# Designing a Minibinder Against a Bacterial PIN Domain-Containing Protein

## The target and its site

The target is a PIN domain-containing protein from bacteria; the sequence used here may be one domain of a longer chain. PIN domains are typically nucleases with a cluster of acidic residues at the active site.

Target sequence: MGTVVSTEAVLTEATHLLAGVAGGRASCVEFFLAGGAVLVPSSTASLRRARALLEKYADLPMDFADATLVALAEELDTTQVFTTDRTDFSVYRLADRRPFQILPEEL

The site combines greasy and polar features. Target helices present L17, L18, F31 and F32, while target strands offer V4, V5 and F82 along with backbone groups free to pair. Glycines G35 and G36 form a tight loop nearby, and the N-terminal M1 and the C-terminal P104 and L107 lie at the edges.

The binder is a minibinder of 76 residues: four helices and one short strand, which pairs with the target's backbone on both sides.

Starting binder: MSKKSKKKIKRSEKVIKKHEEKGELDFDDPNFVYALNVQKAYNGEFKPSEEVIDKLIEVLEKYFIFLPEKNKKENQ

In silico complex, binder last:
């Protein structure tokens, strides 16, 4: 069964997106719990990689959450990412080589 | 609720029905899993408001990696 995964940095950003809505932050956490997404904790290695990505893509608006997401995709060896930011993710590379497959394809 | 969210909800319903009609619920298809998550945002038991639904759909489209079963280590 395929798994939807993310990082706590991403959860933090997501709760900020909902901060202006009544009960939004708690609803965001509940959605992560209900959606079955697996949160992969950061490690020293993943943080070193996130820093390298932020340096590599300094000319783009990559933030820390984006960097943790790219590093996570590298750790798990998957190019499949859900993003509406097709411009930036069309530039990012998995392991500095492979392009991301941007999802969802049909919406 | 926004026009974009309404379109995504309708499309997610179609994707799910298409899989059900084939009798093939393919959880390694990221479009199917995305559609299921859109339905969870819209119809979740936590009863989100329309404003919350709009924001949750945005979260779904910006903050996740899909790891298919075939890419997982060590399972035969």
């Amino acid at each position: 069964m395929g798994t939807v995964v993310s990082t706590e940095a991403v959860l933090t950003e997501a709760t900020h997106l909902l901060a202006g809505v009544a009960g939004g932050r708690a609803s965001c956490v509940e959605f992560f719990l209900a959606g079955g997404a697996v949160l992969v904790p950061s490690s020293t290695a993943s943080l070193r990689r996130a820093r390298a990505l932020l340096e590599k893509y300094a000319d783009l608006p990559m933030d820390f959450a984006d960097a943790t997401l790219v590093a996570l995709a590298e750790e798990l060896d998957t190019t499949q990412v859900f993003t509406t930011d097709r411009t930036d993710f069309s530039v990012y590379r998995l392991a500095d080589r492979r392009p991301f497959q941007i999802l969802p394809e049909e919406l | 609720m926004s026009k974009k969210s309404k379109k995504k909800i309708k499309r997610s319903e179609k994707v799910i029905k298409k899989h059900e009609e084939k009798g093939e619920l393919d959880f390694d298809d990221p479009n199917f899993v995305y559609a299921l998550n859109v339905q969870k945002a819209y119809n979740g038991e936590f009863k989100p408001s329309e404003e919350v639904i709009d924001k949750l759909i945005e979260v779904l489209e910006k903050y996740f990696i899909f790891l298919p079963e075939k890419n997982k280590k060590e399972n035969q």

Every structure and every binding outcome below is computed from models, not measured, so each is a prediction. Each candidate is compared with the parent, the best design so far.

## Helices 2 and 3 around F31 and G36

The first candidate makes one swap, N to S at position 37 in helix 2. In the parent, the binder's N37 makes only light contact with the target's V4, F31 and G35. N37S against the target: no predicted effect, and the parent stays as it was. The S37 side chain now hydrogen-bonds to the backbone of the target's G36, but N31 elsewhere in the binder loses its bond to the backbone of E105, a trade that may explain the even result.

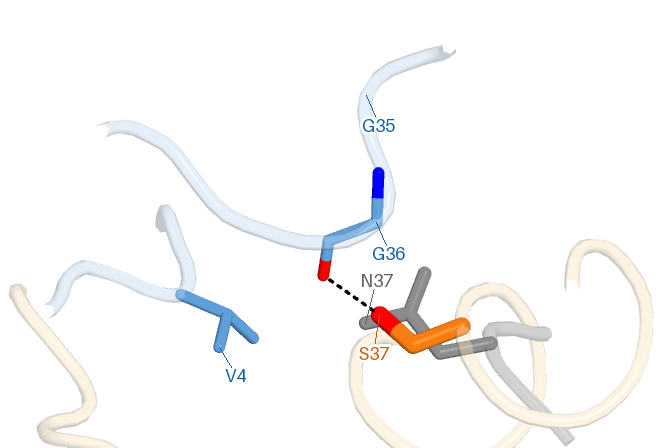
N to S at position 37, with the old side chain in gray, the new one in orange, and the target's V4, G35 and G36 in blue. In every panel, a dashed line is a polar contact in that particular model; the text counts only contacts that most of the models share.

The next candidate swaps L to T at position 60 in helix 3, where the binder's L60 packs against the target's F31. The L60T variant is predicted to gain affinity for the target, and it becomes the new parent. T60 still rests on F31, so the contact at this position does not explain the gain. A likelier contributor is the binder's N37, which now hydrogen-bonds to the backbone of G36.

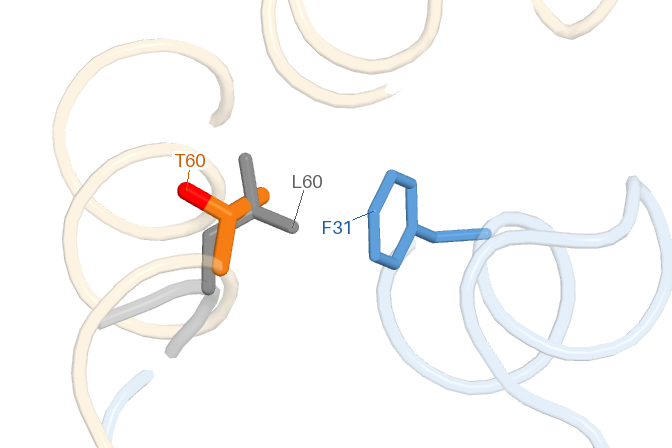
L to T at position 60, beside the target's F31.

A third candidate combines S to L at position 12 in helix 1 with N to S at position 37. In the parent, S12 has no steady target contact, while N37 packs on the target's G36 and bonds to its backbone. In terms of binding the target, the pair presumably makes the binder superior to the parent, and both swaps carry forward. L12 now packs on the target's L107, and S37 keeps the bond to G36. Added greasy contact at L107 is a plausible reason, though the two swaps are not separated here.

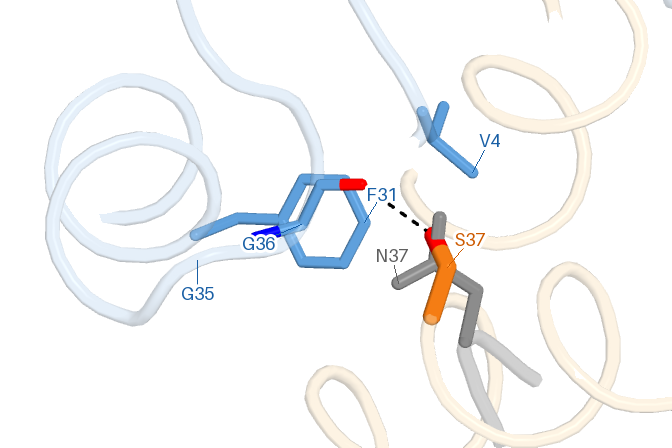
N to S at position 37, from the candidate that also carries S12L, near the target's V4, F31, G35 and G36.

## The binder's strand and its lead-in

This candidate makes two swaps in the strand, F to Y at position 64 and F to L at position 66. The binder's F64 sits among the target's V4, F31, F32, A37 and F82, and F66 covers G2, Q80 and F82; both also pair with the target through their backbones. The grip of the double variant on the target is predicted to loosen greatly, and the parent is kept. The model no longer settles on a reliable placement, so there are no new contacts to read. A hydroxyl among greasy side chains and the loss of an aromatic ring are both possible causes, and the pair cannot be untangled.

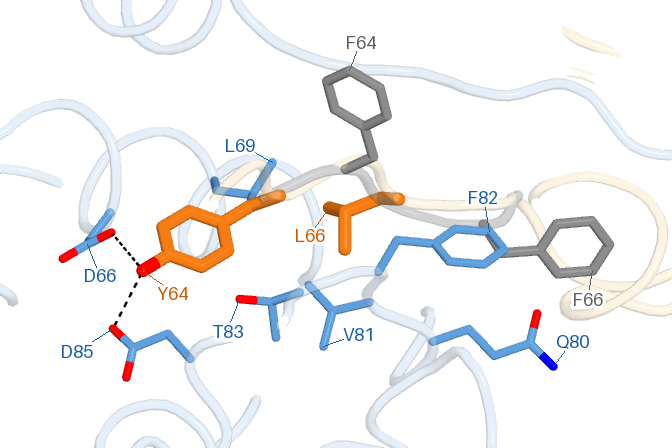
F to Y at position 64 and F to L at position 66, with the target's D66, L69, Q80, V81, F82, T83 and D85.

Next comes E to Q at position 61, at the end of helix 3. The binder's E61 packs on the target's T84 and pairs with it backbone to backbone. As a result of E61Q, affinity toward the target is predicted to be lost, by a large margin, and the parent stands. No dependable pose remains. The swap removes a negative charge at nearly constant size, so the charge probably matters, although the parent's contacts show no charged partner for it.

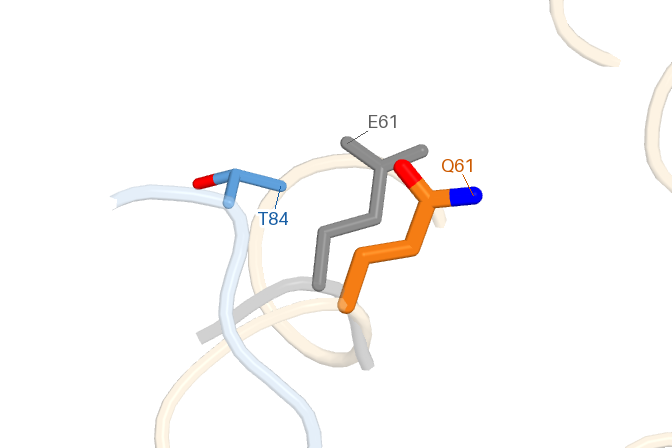
E to Q at position 61, beside the target's T84.

The following candidate swaps I to K at position 65, mid-strand. The binder's I65 packs on the target's V5, L69, L72 and A73, and its backbone pairs with V5. I65K against the target: strongly unfavorable, by prediction, and the parent is retained. The modelled complex loses its defined arrangement. The likely reason is the burden of placing a charged side chain in a greasy pocket.

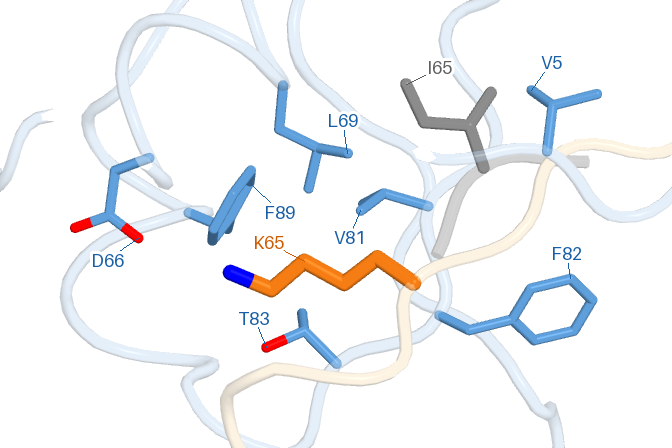
I to K at position 65, the variant laid onto the parent's pose, with the target's V5, D66, L69, V81, F82, T83 and F89.

## The F27 loop, the C-terminus and the strand's end

Here the swap is F to Y at position 27, in the loop before helix 2. The binder's F27 packs on the target's M1 and pairs with the backbone of G2. The F27Y variant is predicted to keep the affinity of the parent, which is not replaced. Y27 makes the same contacts, presumably because the aromatic ring is preserved.

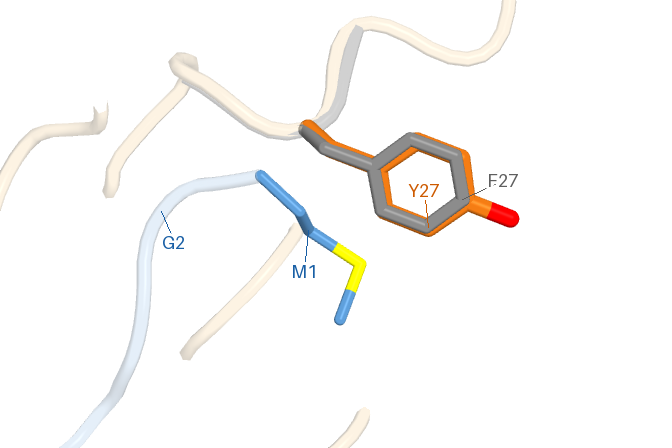
F to Y at position 27, near the target's M1 and G2.

Another candidate swaps Q to N at position 76, the binder's last residue, which has no steady contact with the target. In terms of binding the target, Q76N presumably leaves the binder on par with the parent, and the parent stays. N76 also finds no steady partner, which fits a swap between two similar amides away from the interface.

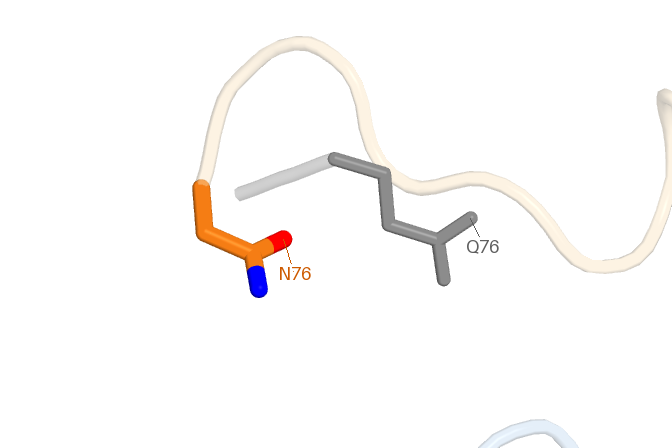
Q to N at position 76, the old binder laid onto the new pose, with no target residue close enough to draw.

Position 67, at the end of the strand, goes from L to Y. The binder's L67 packs on the target's V5 and L76 and pairs with the backbone of T3. The grip of the L67Y variant is predicted neither to tighten nor to loosen, so the parent remains. Y67 repeats all of these contacts, and its large ring seems able to stand in for leucine's greasy bulk.

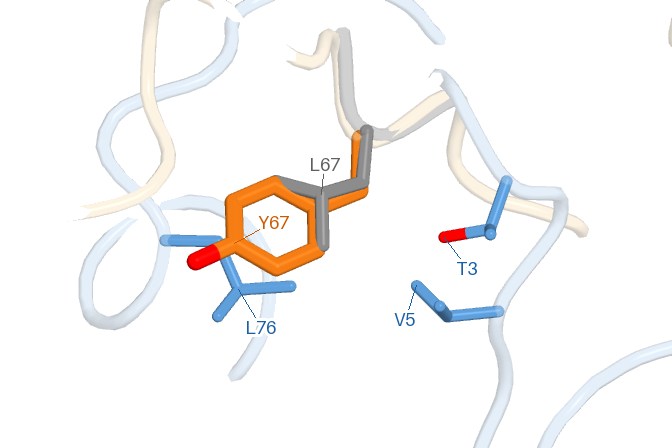
L to Y at position 67, with the target's T3, V5 and L76.

## Lysine 40, tyrosine 63 and the helix ends

This candidate swaps K to L at position 40 in helix 2, where the binder's K40 lies against the target's F31 and G35. As a result of K40L, affinity toward the target is predicted to be lost, and heavily; the parent is kept. The pose becomes unreliable. Losing the positive charge is the plainest chemical change, but the parent's contacts do not show what that charge does.

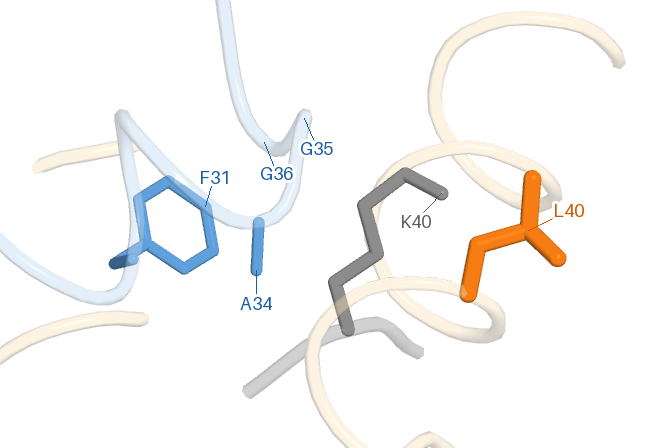
K to L at position 40, near the target's F31, A34, G35 and G36.

The next candidate pairs K to R at position 40 with Y to R at position 63. K40 touches the target as before. The binder's Y63 packs on the target's V10, L69, T83, D85 and F89, hydrogen-bonds to D85, and makes backbone bonds to S6 and F82. K40R with Y63R against the target: strongly unfavorable, by prediction, and the parent stands. Again no trustworthy pose emerges. Since K40R keeps the charge, the loss of tyrosine's ring at position 63 is a reasonable suspect, but not an isolated one.

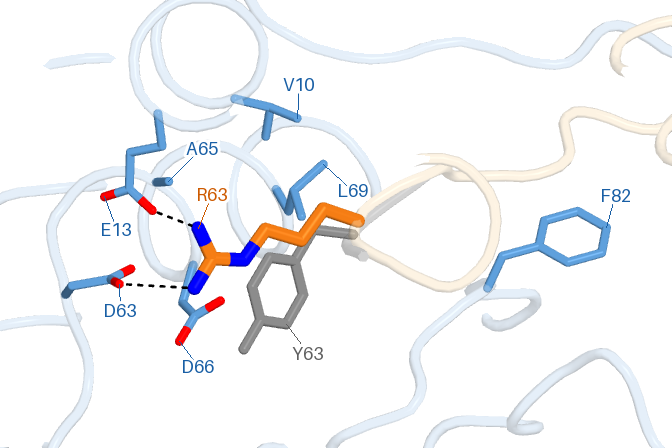
Y to R at position 63, from the candidate that also carries K40R, with the target's V10, E13, D63, A65, D66, L69 and F82.

Two swaps come together next, L to V at position 12 and E to D at position 61. The binder's L12 packs on the target's L107, and E61 packs on T84 and pairs with its backbone. The double variant is predicted to keep the affinity of the parent, which stays in place. V12 makes only slight contact with L107, while D61 holds on to T84. Aspartate preserves the negative charge, which may be why this change at position 61 is tolerated.

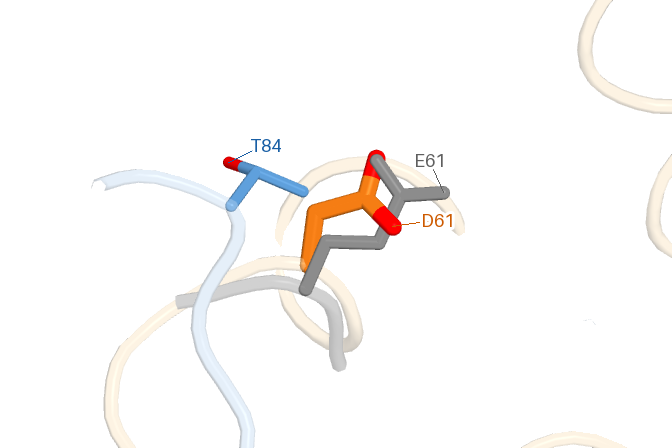
E to D at position 61, from the candidate that also carries L12V, beside the target's T84.

## From the helical core to the far end of helix 4

The swap here is L to N at position 56 in helix 3, where the binder's L56 packs on the target's L18, C28 and F31. In terms of binding the target, L56N presumably makes the binder far inferior to the parent, which is retained. N56 keeps only C28. A polar amide is probably a poor replacement for leucine against such greasy neighbors.

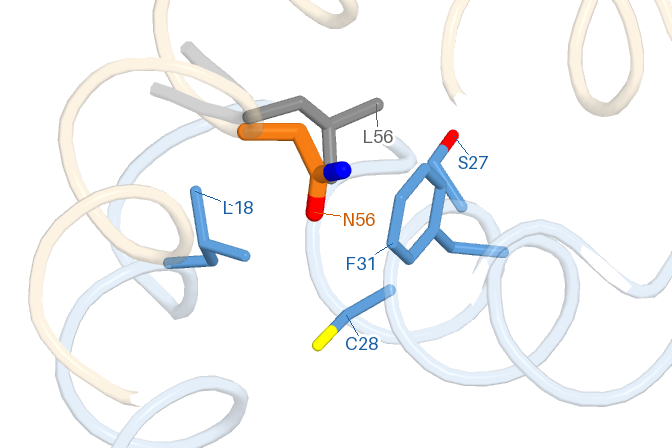
L to N at position 56, with the target's L18, S27, C28 and F31.

Position 34 in helix 2 then goes from Y to F. The binder's Y34 packs on the target's F82 and P104. The grip of the Y34F variant is predicted to loosen sharply, leaving the parent unchanged. F34 still meets F82 but loses P104. The swap removes only a hydroxyl, so that group presumably matters, though no hydrogen bond to the target accounts for it.

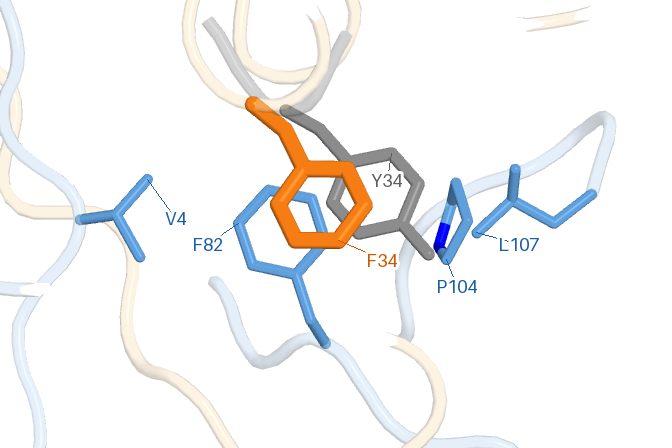
Y to F at position 34, near the target's V4, F82, P104 and L107.

Another double candidate swaps P to L at position 30, in helix 2, and E to F at position 51, in helix 3. The binder's P30 packs on the target's F82 and L103, and E51 on V21. As a result of the pair, affinity toward the target is predicted to be lost by a wide margin, and the parent is kept. With no dependable pose, the contacts cannot say which swap is responsible, or why.

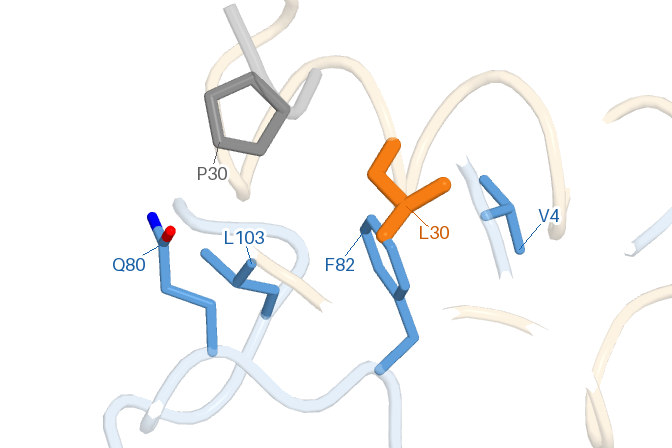
P to L at position 30, from the candidate that also carries E51F, laid onto the parent's pose with the target's V4, Q80, F82 and L103.

The last candidate swaps N to L at position 75, near the end of helix 4, where the binder's N75 has no steady target contact. N75L against the target: favorable, by prediction, and the swap is carried forward. L75 packs on the target's V40 and L76, so new greasy contact is the likely reason.

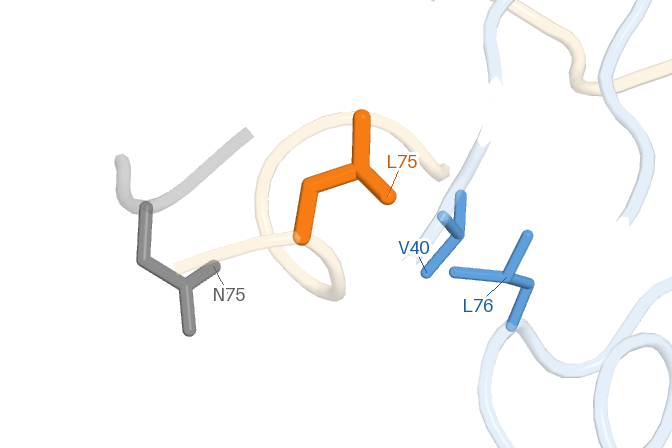
N to L at position 75, the old binder laid onto the new pose, with the target's V40 and L76.

## The final design

The best design is this last candidate, carrying S12L, N37S, L60T and N75L. It is predicted to bind far more strongly than the starting binder.

Final binder: MSKKSKKKIKRLEKVIKKHEEKGELDFDDPNFVYALSVQKAYNGEFKPSEEVIDKLIEVTEKYFIFLPEKNKKELQ

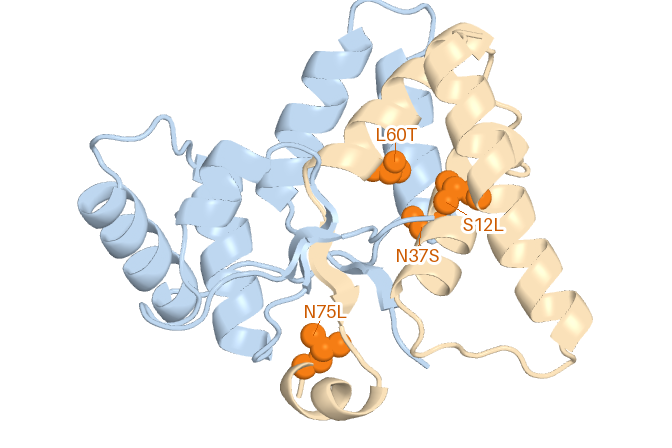
The whole final complex, target in pale blue and binder in pale orange, with the side chains that differ from the start as orange spheres.

## What this target wants from a binder

The predictions favor a greasy center. Position 65 needs a greasy side chain against the target's V5, L69 and L72, and position 56 needs one against L18 and F31; charge at the first or a polar amide at the second is best avoided. Phenylalanines at 64 and 66 are the safe choice, although their swaps were only tried together.

Some positions are more exacting. Tyrosine is favored over phenylalanine at 34, and lysine over leucine at 40. An acid suits position 61: glutamine there is costly, while aspartate is tolerated alongside L12V. Tyrosine at 63 and the original P30 and E51 are prudent to keep, with the doubt that their swaps came in pairs.

The edges allow more freedom. Position 27 accepts either aromatic tried, and 67 accepts leucine or tyrosine. Threonine works better than leucine at 60, and serine serves at 37. Leucine at 75 gains contact with V40 and L76, and leucine at 12 probably helps by reaching L107. The predictions therefore favor adding greasy contact at unused edges while leaving the strand and its neighbors largely alone.